The target is an iron chaperone from Lactococcus.

Target sequence: MTAEDYYATLDSSQDPHVLALRKLIMENAQVEELIAWSMPTFKLKATGKNFLSIKATKKFVSLYIFQDKGGDSVQQEIIFDTFKDYAPSTGGGGQMITVRFDYKKNLPEQLLKDFIQFQVKAVTEK

Starting nanobody, numbered sequentially along the chain: QVQLQESGGGLVQPGGSLRLSCAASGTNSIIYLIGWYRQAPGKERELVASIFLSGFAMYAESVEGRFTISRDNVKNTLYLQMNSLKPEDTAMYYCRDFGGDSWGQGTQVTVSS

Structure prediction before any mutation:
Amino acid sequence: MTAEDYYATLDSSQDPHVLALRKLIMENAQVEELIAWSMPTFKLKATGKNFLSIKATKKFVSLYIFQDKGGDSVQQEIIFDTFKDYAPSTGGGGQMITVRFDYKKNLPEQLLKDFIQFQVKAVTEK
Amino acid sequence: QVQLQESGGGLVQPGGSLRLSCAASGTNSIIYLIGWYRQAPGKERELVASIFLSGFAMYAESVEGRFTISRDNVKNTLYLQMNSLKPEDTAMYYCRDFGGDSWGQGTQVTVSS
Repeated sequence: MTAEDYYATLDSSQDPHVLALRKLIMENAQVEELIAWSMPTFKLKATGKNFLSIKATKKFVSLYIFQDKGGDSVQQEIIFDTFKDYAPSTGGGGQMITVRFDYKKNLPEQLLKDFIQFQVKAVTEK
Repeated sequence: QVQLQESGGGLVQPGGSLRLSCAASGTNSIIYLIGWYRQAPGKERELVASIFLSGFAMYAESVEGRFTISRDNVKNTLYLQMNSLKPEDTAMYYCRDFGGDSWGQGTQVTVSS
């Protein structure tokens, strides 16, 4: 399955948010897009590591934010504060933080742009 | 690496106001997220407010409605307007660039009658 195959499965309720989120990621980070865990996964070119993943569900799109093992507690606090209204949770044994964007609400595009740009700097300049 | 210099601290009576500034210099890199921490004597340092490049601001519950963070992206300066000050706001206030993990040296705010 290619990333394009994944996006081709989306219905009209999912398309606006999922495709906008993909565009925000591709425009604000130097990434390679691939399929991992049956989802679009973005590896940051500067580090070669997983940076973000997208999962379309029936009611919302999830953004998975990858953390290095032994991640910075300040970084985690920033993510939870930034996305406090978007149901943040930890997952993957503490390796990632998940945030969720309900299809019935506007995608916070400026906030996402701000966060992606910040996160690229935070993981490449440490 | 960015150099951060705080200013604007001082002694003020309860109910008063102060405006802190943090000048950023010494870097060509964009500062995407910057904010204020404070540390009172005998307490752990706590995040007070932060602001993204776009102007999106976040506040600790204890200061929301009383403090306003802002930034001037032309001057590379961060501000904290502190209104309705309380004795509990007494602390050393530090500016932090989160992306580069840089800190200023701090400016003292003392709220006392």

All structures and binding effects here come from computation, not from measurement.

## Step 1: Met58→Asn

Does Met58→Asn in the binder's CDR2 favour or disfavour binding? It is predicted to do neither. Methionine lies against the target's Asp81 and Thr82, while the shorter asparagine reaches only Asp81, so the Thr82 contact seems dispensable. The starting design remains the reference for comparison.

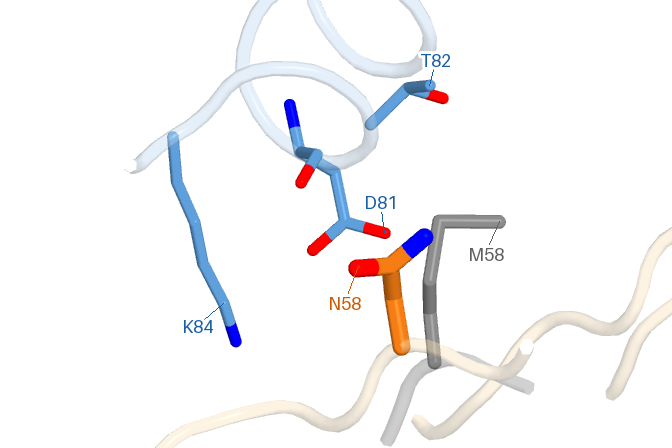
Met58→Asn beside target Asp81, Thr82 and Lys84, with the old side chain gray, the new one orange and target residues blue. Throughout, dashed lines are the polar contacts of just the one model drawn; the description keeps to bonds found in a majority of the models.

## Step 2: Gly99→Phe

Is Gly99→Phe in CDR3 favourable or unfavourable? It is predicted to be unfavourable. Glycine only grazes the target, whereas the ring rests on target Lys121, Ala122 and Glu125. New contacts also form elsewhere, but binder Ile30, Tyr32 and Leu33 lose their respective contacts with target Lys121, Gln117 and Ile78. The added bulk probably shifts the binder at CDR1's expense. Glycine stays.

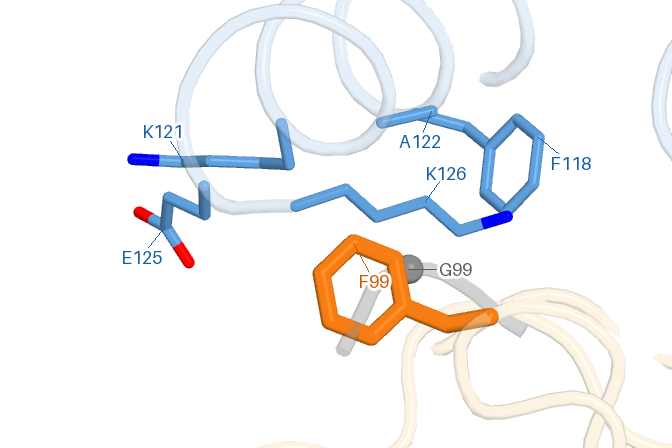
Gly99→Phe with target Phe118, Lys121, Ala122 and Glu125.

## Step 3: Ser54→Arg

With Ser54→Arg in CDR2, is binding increased, decreased or unchanged? Predicted binding is greatly decreased. Serine touches target Gln110 and hydrogen-bonds to Asp114. Arginine could in principle pair with that aspartate, yet the variant has no reliable bound position, perhaps because so long a side chain cannot fit. The reference stands.

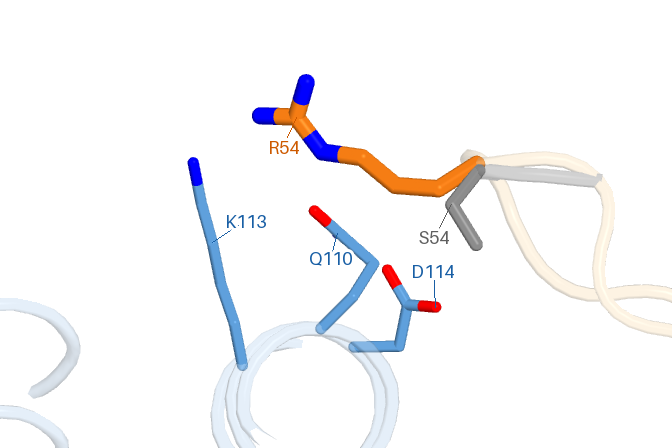
Ser54→Arg overlaid on the reference pose, near target Gln110, Lys113 and Asp114.

## Step 4: Tyr32→Arg

Does Tyr32→Arg in CDR1 favour or disfavour binding? It is expected to disfavour binding strongly. Tyrosine nestles against target Gln117, Phe118 and Lys121, and with arginine no convincing complex emerges. Losing the ring and placing a positive charge near Lys121 may both contribute. Tyrosine is retained.

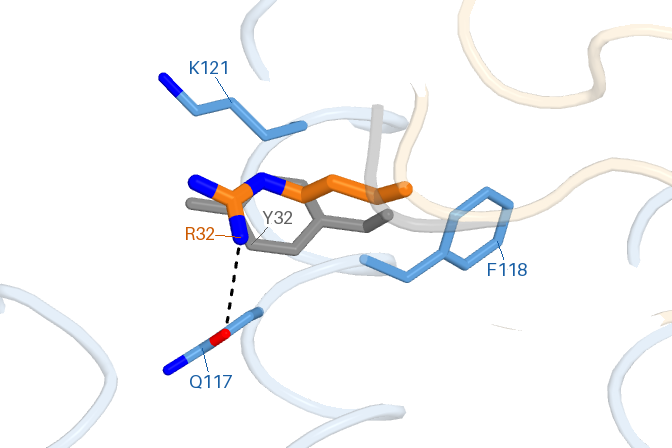
Tyr32→Arg with target Gln117, Phe118 and Lys121.

## Step 5: Ile31→Leu

Is Ile31→Leu in CDR1 favourable or unfavourable? Neither; the prediction looks neutral. Isoleucine only brushes target Lys121 and leucine makes no lasting contact, so little seems to be at stake. The reference is unchanged.

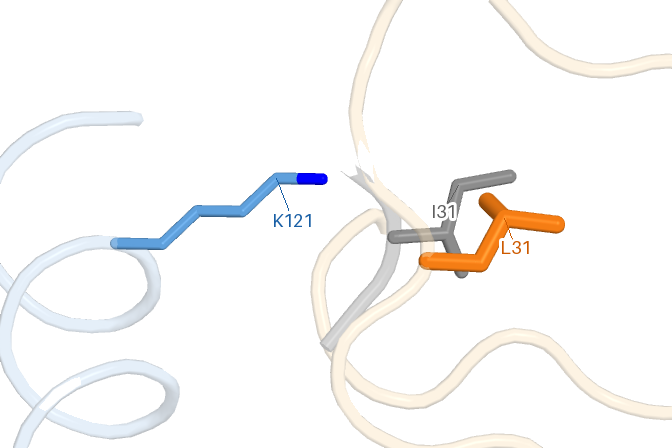
Ile31→Leu near target Lys121.

## Step 6: Gly99→Asp

Does Gly99→Asp in CDR3 leave binding increased, decreased or unchanged? It is computed to be increased. Where glycine hardly met the target, aspartate lies against Lys121 and forms a salt bridge with it. A compact, oppositely charged side chain seems to suit this spot better than phenylalanine's bulk. This design becomes the reference.

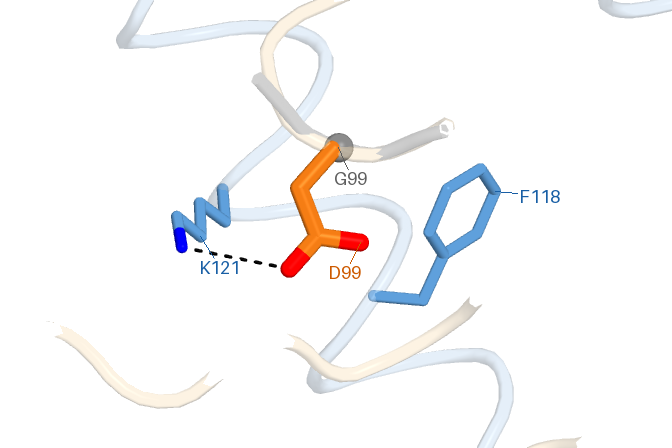
Gly99→Asp with target Phe118 and Lys121.

## Step 7: Phe52→Trp + Met58→Asn

Does Phe52→Trp + Met58→Asn, both in CDR2, favour or disfavour binding? The pair is predicted to favour it. Like phenylalanine, tryptophan covers target Thr82, Leu111, Asp114, Phe115 and Phe118, but it also hydrogen-bonds to Thr82, which its ring NH makes possible. Asn58 again touches only Asp81, and binder Ser54 gains a backbone hydrogen bond to Asp114.

Met58→Asn alone looked neutral in step 1, so tryptophan is the likelier source of the gain, though it is not tested alone. Both substitutions enter the reference.

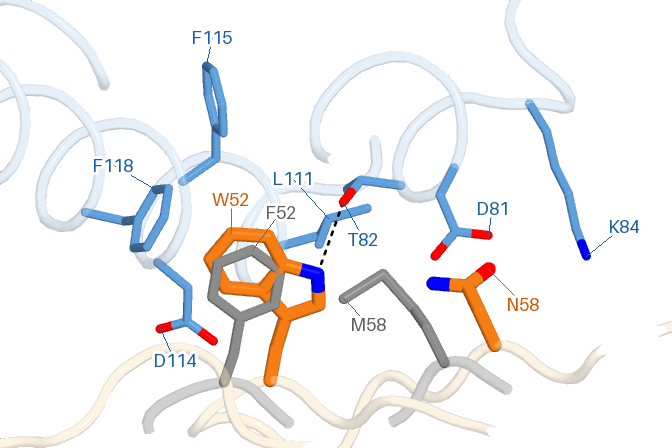
Phe52→Trp + Met58→Asn with target Asp81, Thr82, Leu111, Asp114, Phe115 and Phe118.

## Step 8: Ile30→Thr

Is Ile30→Thr in CDR1 favourable or unfavourable? Neither, as modelled. Both residues hydrogen-bond to target Lys121 through the backbone, which probably explains why the side chain matters little. Isoleucine stays.

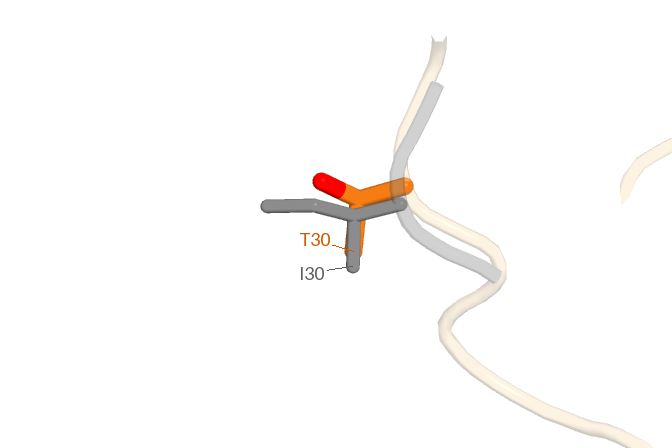
Ile30→Thr, with no target residue near enough to be drawn.

## Step 9: Asn58→Asp

With Asn58→Asp in CDR2, is binding increased, decreased or unchanged? It is predicted to be sharply decreased. Aspartate gains a salt bridge to target Lys84 but gives up asparagine's contact with Asp81. Since uncharged methionine and asparagine are both tolerated, repulsion from Asp81 may outweigh the new bridge. Asparagine stays.

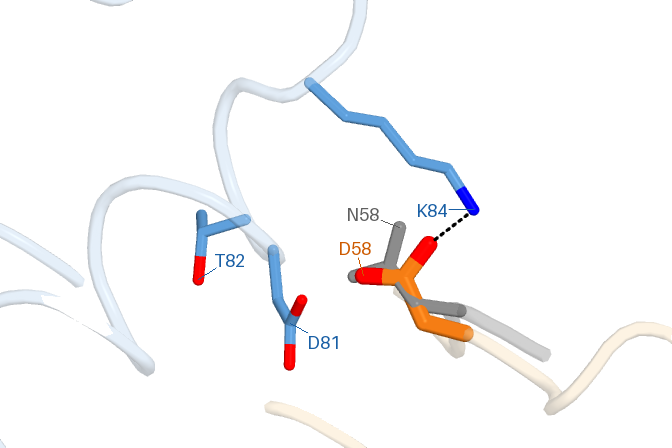
Asn58→Asp with target Asp81, Thr82 and Lys84.

## Step 10: Ser29→Asp + Tyr32→Gln

Does Ser29→Asp + Tyr32→Gln in CDR1 favour or disfavour binding? Together they are expected to disfavour it heavily. Serine's faint contact with target Lys121 disappears. Glutamine hydrogen-bonds to Gln117 and still touches Phe118, but lacks tyrosine's contact with Lys121, and binder Leu33 comes away from Phe118. Loss of the ring is a plausible cause, echoing step 4, although the two effects cannot be separated. Neither substitution is kept.

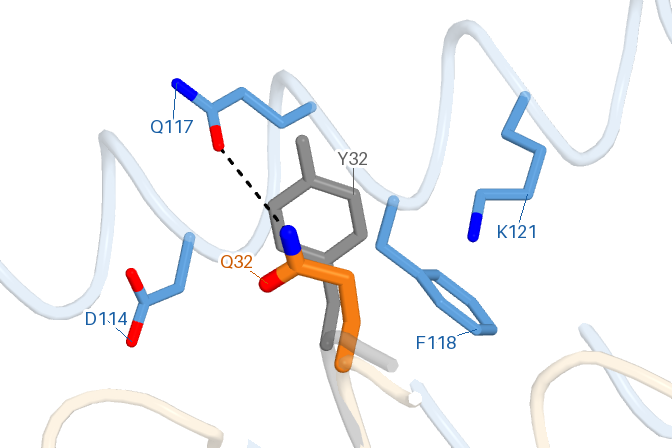
Tyr32→Gln with target Asp114, Gln117, Phe118 and Lys121.

## Step 11: Trp52→Tyr + Ser54→Leu

Is Trp52→Tyr + Ser54→Leu in CDR2 favourable or unfavourable? The prediction is very unfavourable. The reference has tryptophan's broad packing and Thr82 hydrogen bond, along with serine's bonds to target Asp114, while the variant cannot be placed on the target with confidence. Leucine may crowd position 54, or tyrosine's hydroxyl may sit badly in a largely nonpolar patch. The pair is discarded.

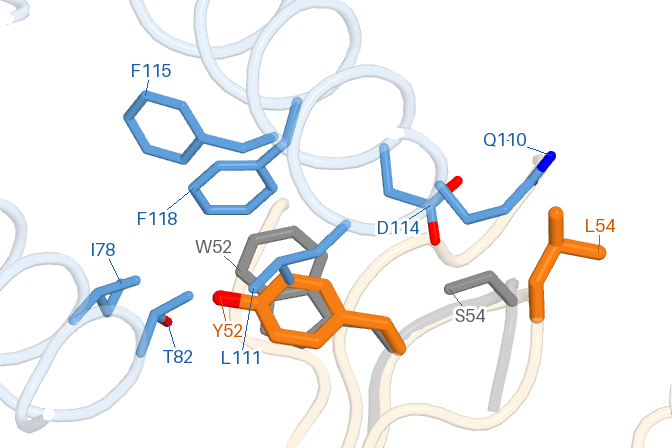
Trp52→Tyr + Ser54→Leu overlaid on the reference pose, with target Thr82, Gln110, Leu111, Asp114, Phe115 and Phe118.

## Step 12: Phe98→Ile

Does Phe98→Ile in CDR3 leave binding increased, decreased or unchanged? Computed binding is markedly decreased. Phenylalanine presses on target Ile78 and Phe118, but isoleucine only skims Ile78. Being hydrophobic is apparently not enough here without the ring's reach and flat face. Phenylalanine stays.

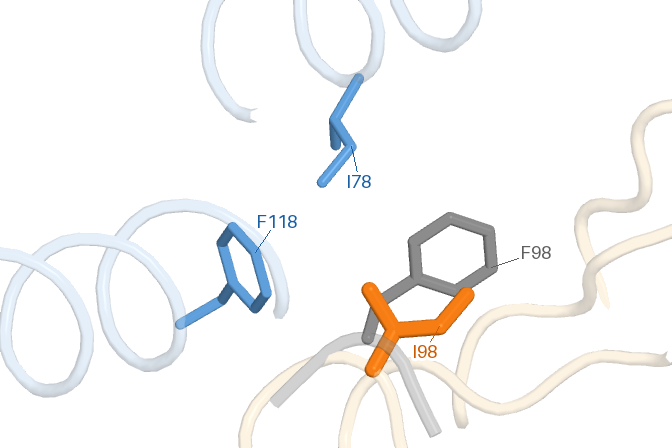
Phe98→Ile with target Ile78 and Phe118.

## Step 13: Leu53→Arg

Does Leu53→Arg in CDR2 favour or disfavour binding? It is predicted to disfavour it. Both side chains make only marginal contact with target Asp114, and arginine forms no salt bridge. The contacts do not explain the decline. The reference stands.

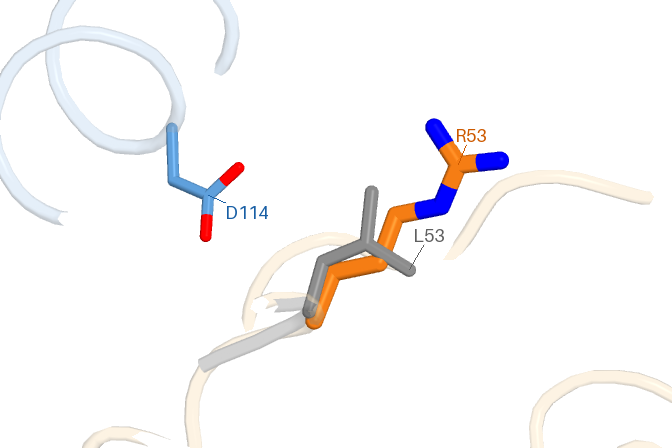
Leu53→Arg near target Asp114.

## Step 14: Trp52→Met

Is Trp52→Met in CDR2 favourable or unfavourable? It is modelled as highly unfavourable. Methionine keeps contact with target Asp114 and Phe115 but loses Leu111, Phe118 and Thr82, hydrogen bond included. A slender, flexible chain seems unable to cover the surface that phenylalanine or tryptophan does. Tryptophan is retained.

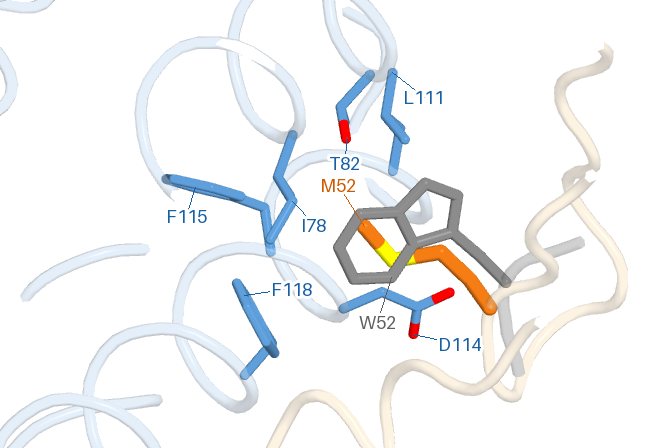
Trp52→Met with target Thr82, Leu111, Asp114, Phe115 and Phe118.

## Step 15: Leu33→Pro

With Leu33→Pro in CDR1, is binding increased, decreased or unchanged? It is expected to be severely decreased. Leucine sits against target Ile78 and Phe118, whereas the proline variant yields no dependable binding arrangement. Proline has less reach and restricts the backbone, so it may both remove packing and distort the loop. Leucine stays.

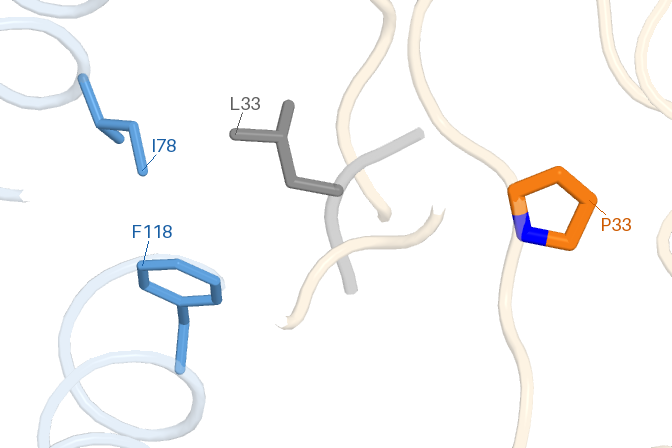
Leu33→Pro overlaid on the reference pose, with target Ile78 and Phe118.

## Step 16: Ser54→Gly

Does Ser54→Gly in CDR2 favour or disfavour binding? It is predicted to favour it. Glycine gives up serine's contact with target Gln110 and its side-chain hydrogen bond to Asp114, keeping only the backbone bond to Asp114. Lost contacts do not explain a gain, but extra room or backbone freedom may let the loop settle better. That would also fit the poor results with arginine and, less directly, leucine. This design becomes the reference.

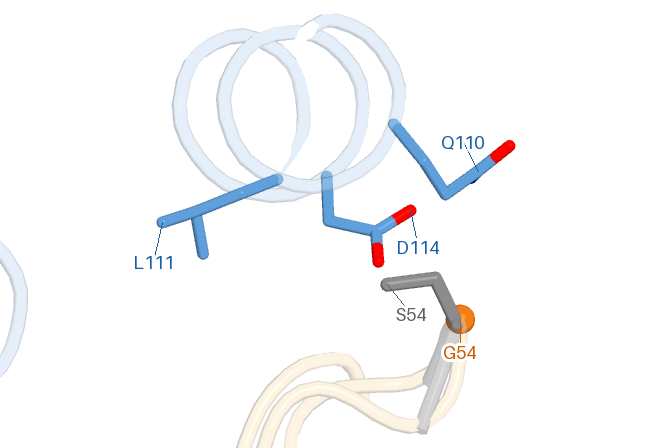
Ser54→Gly with target Gln110, Leu111 and Asp114.

## What the target wants

The best design carries Phe52→Trp + Ser54→Gly + Met58→Asn + Gly99→Asp. It is predicted to bind far better than the start, with a confidently modelled interface.

Final sequence: QVQLQESGGGLVQPGGSLRLSCAASGTNSIIYLIGWYRQAPGKERELVASIWLGGFANYAESVEGRFTISRDNVKNTLYLQMNSLKPEDTAMYYCRDFDGDSWGQGTQVTVSS

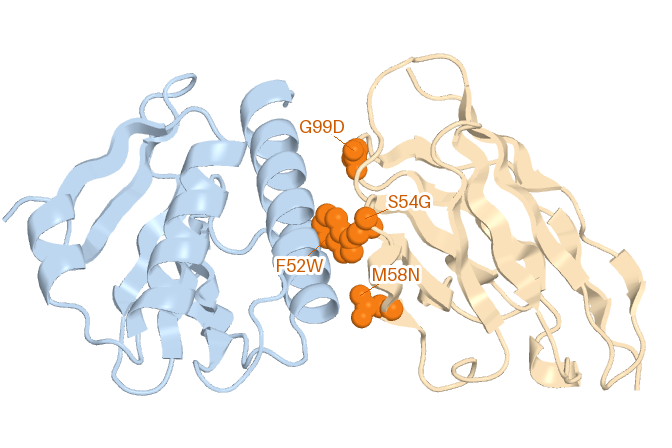
The final complex, with the target pale blue, the binder pale orange and side chains that differ from the start as orange spheres.

The predictions favour broad hydrophobic coverage of the target's helical surface around Ile78, Leu111, Phe115 and Phe118. On the binder, this means tryptophan at 52, which also hydrogen-bonds to target Thr82, supported by Tyr32, Leu33 and Phe98. Binder Phe56 touches Leu111 too, but its importance is untested.

Around that core, they favour aspartate at 99 to pair with target Lys121, glycine at 54 with its backbone bonded to Asp114, and an uncharged residue at 58 beside Asp81. Positions 30 and 31 tolerate the modest changes tried.

They argue against giving up the rings at 32, 52 or 98, and against proline at 33, arginine at 53, aspartate at 58 and bulk at 54 or 99.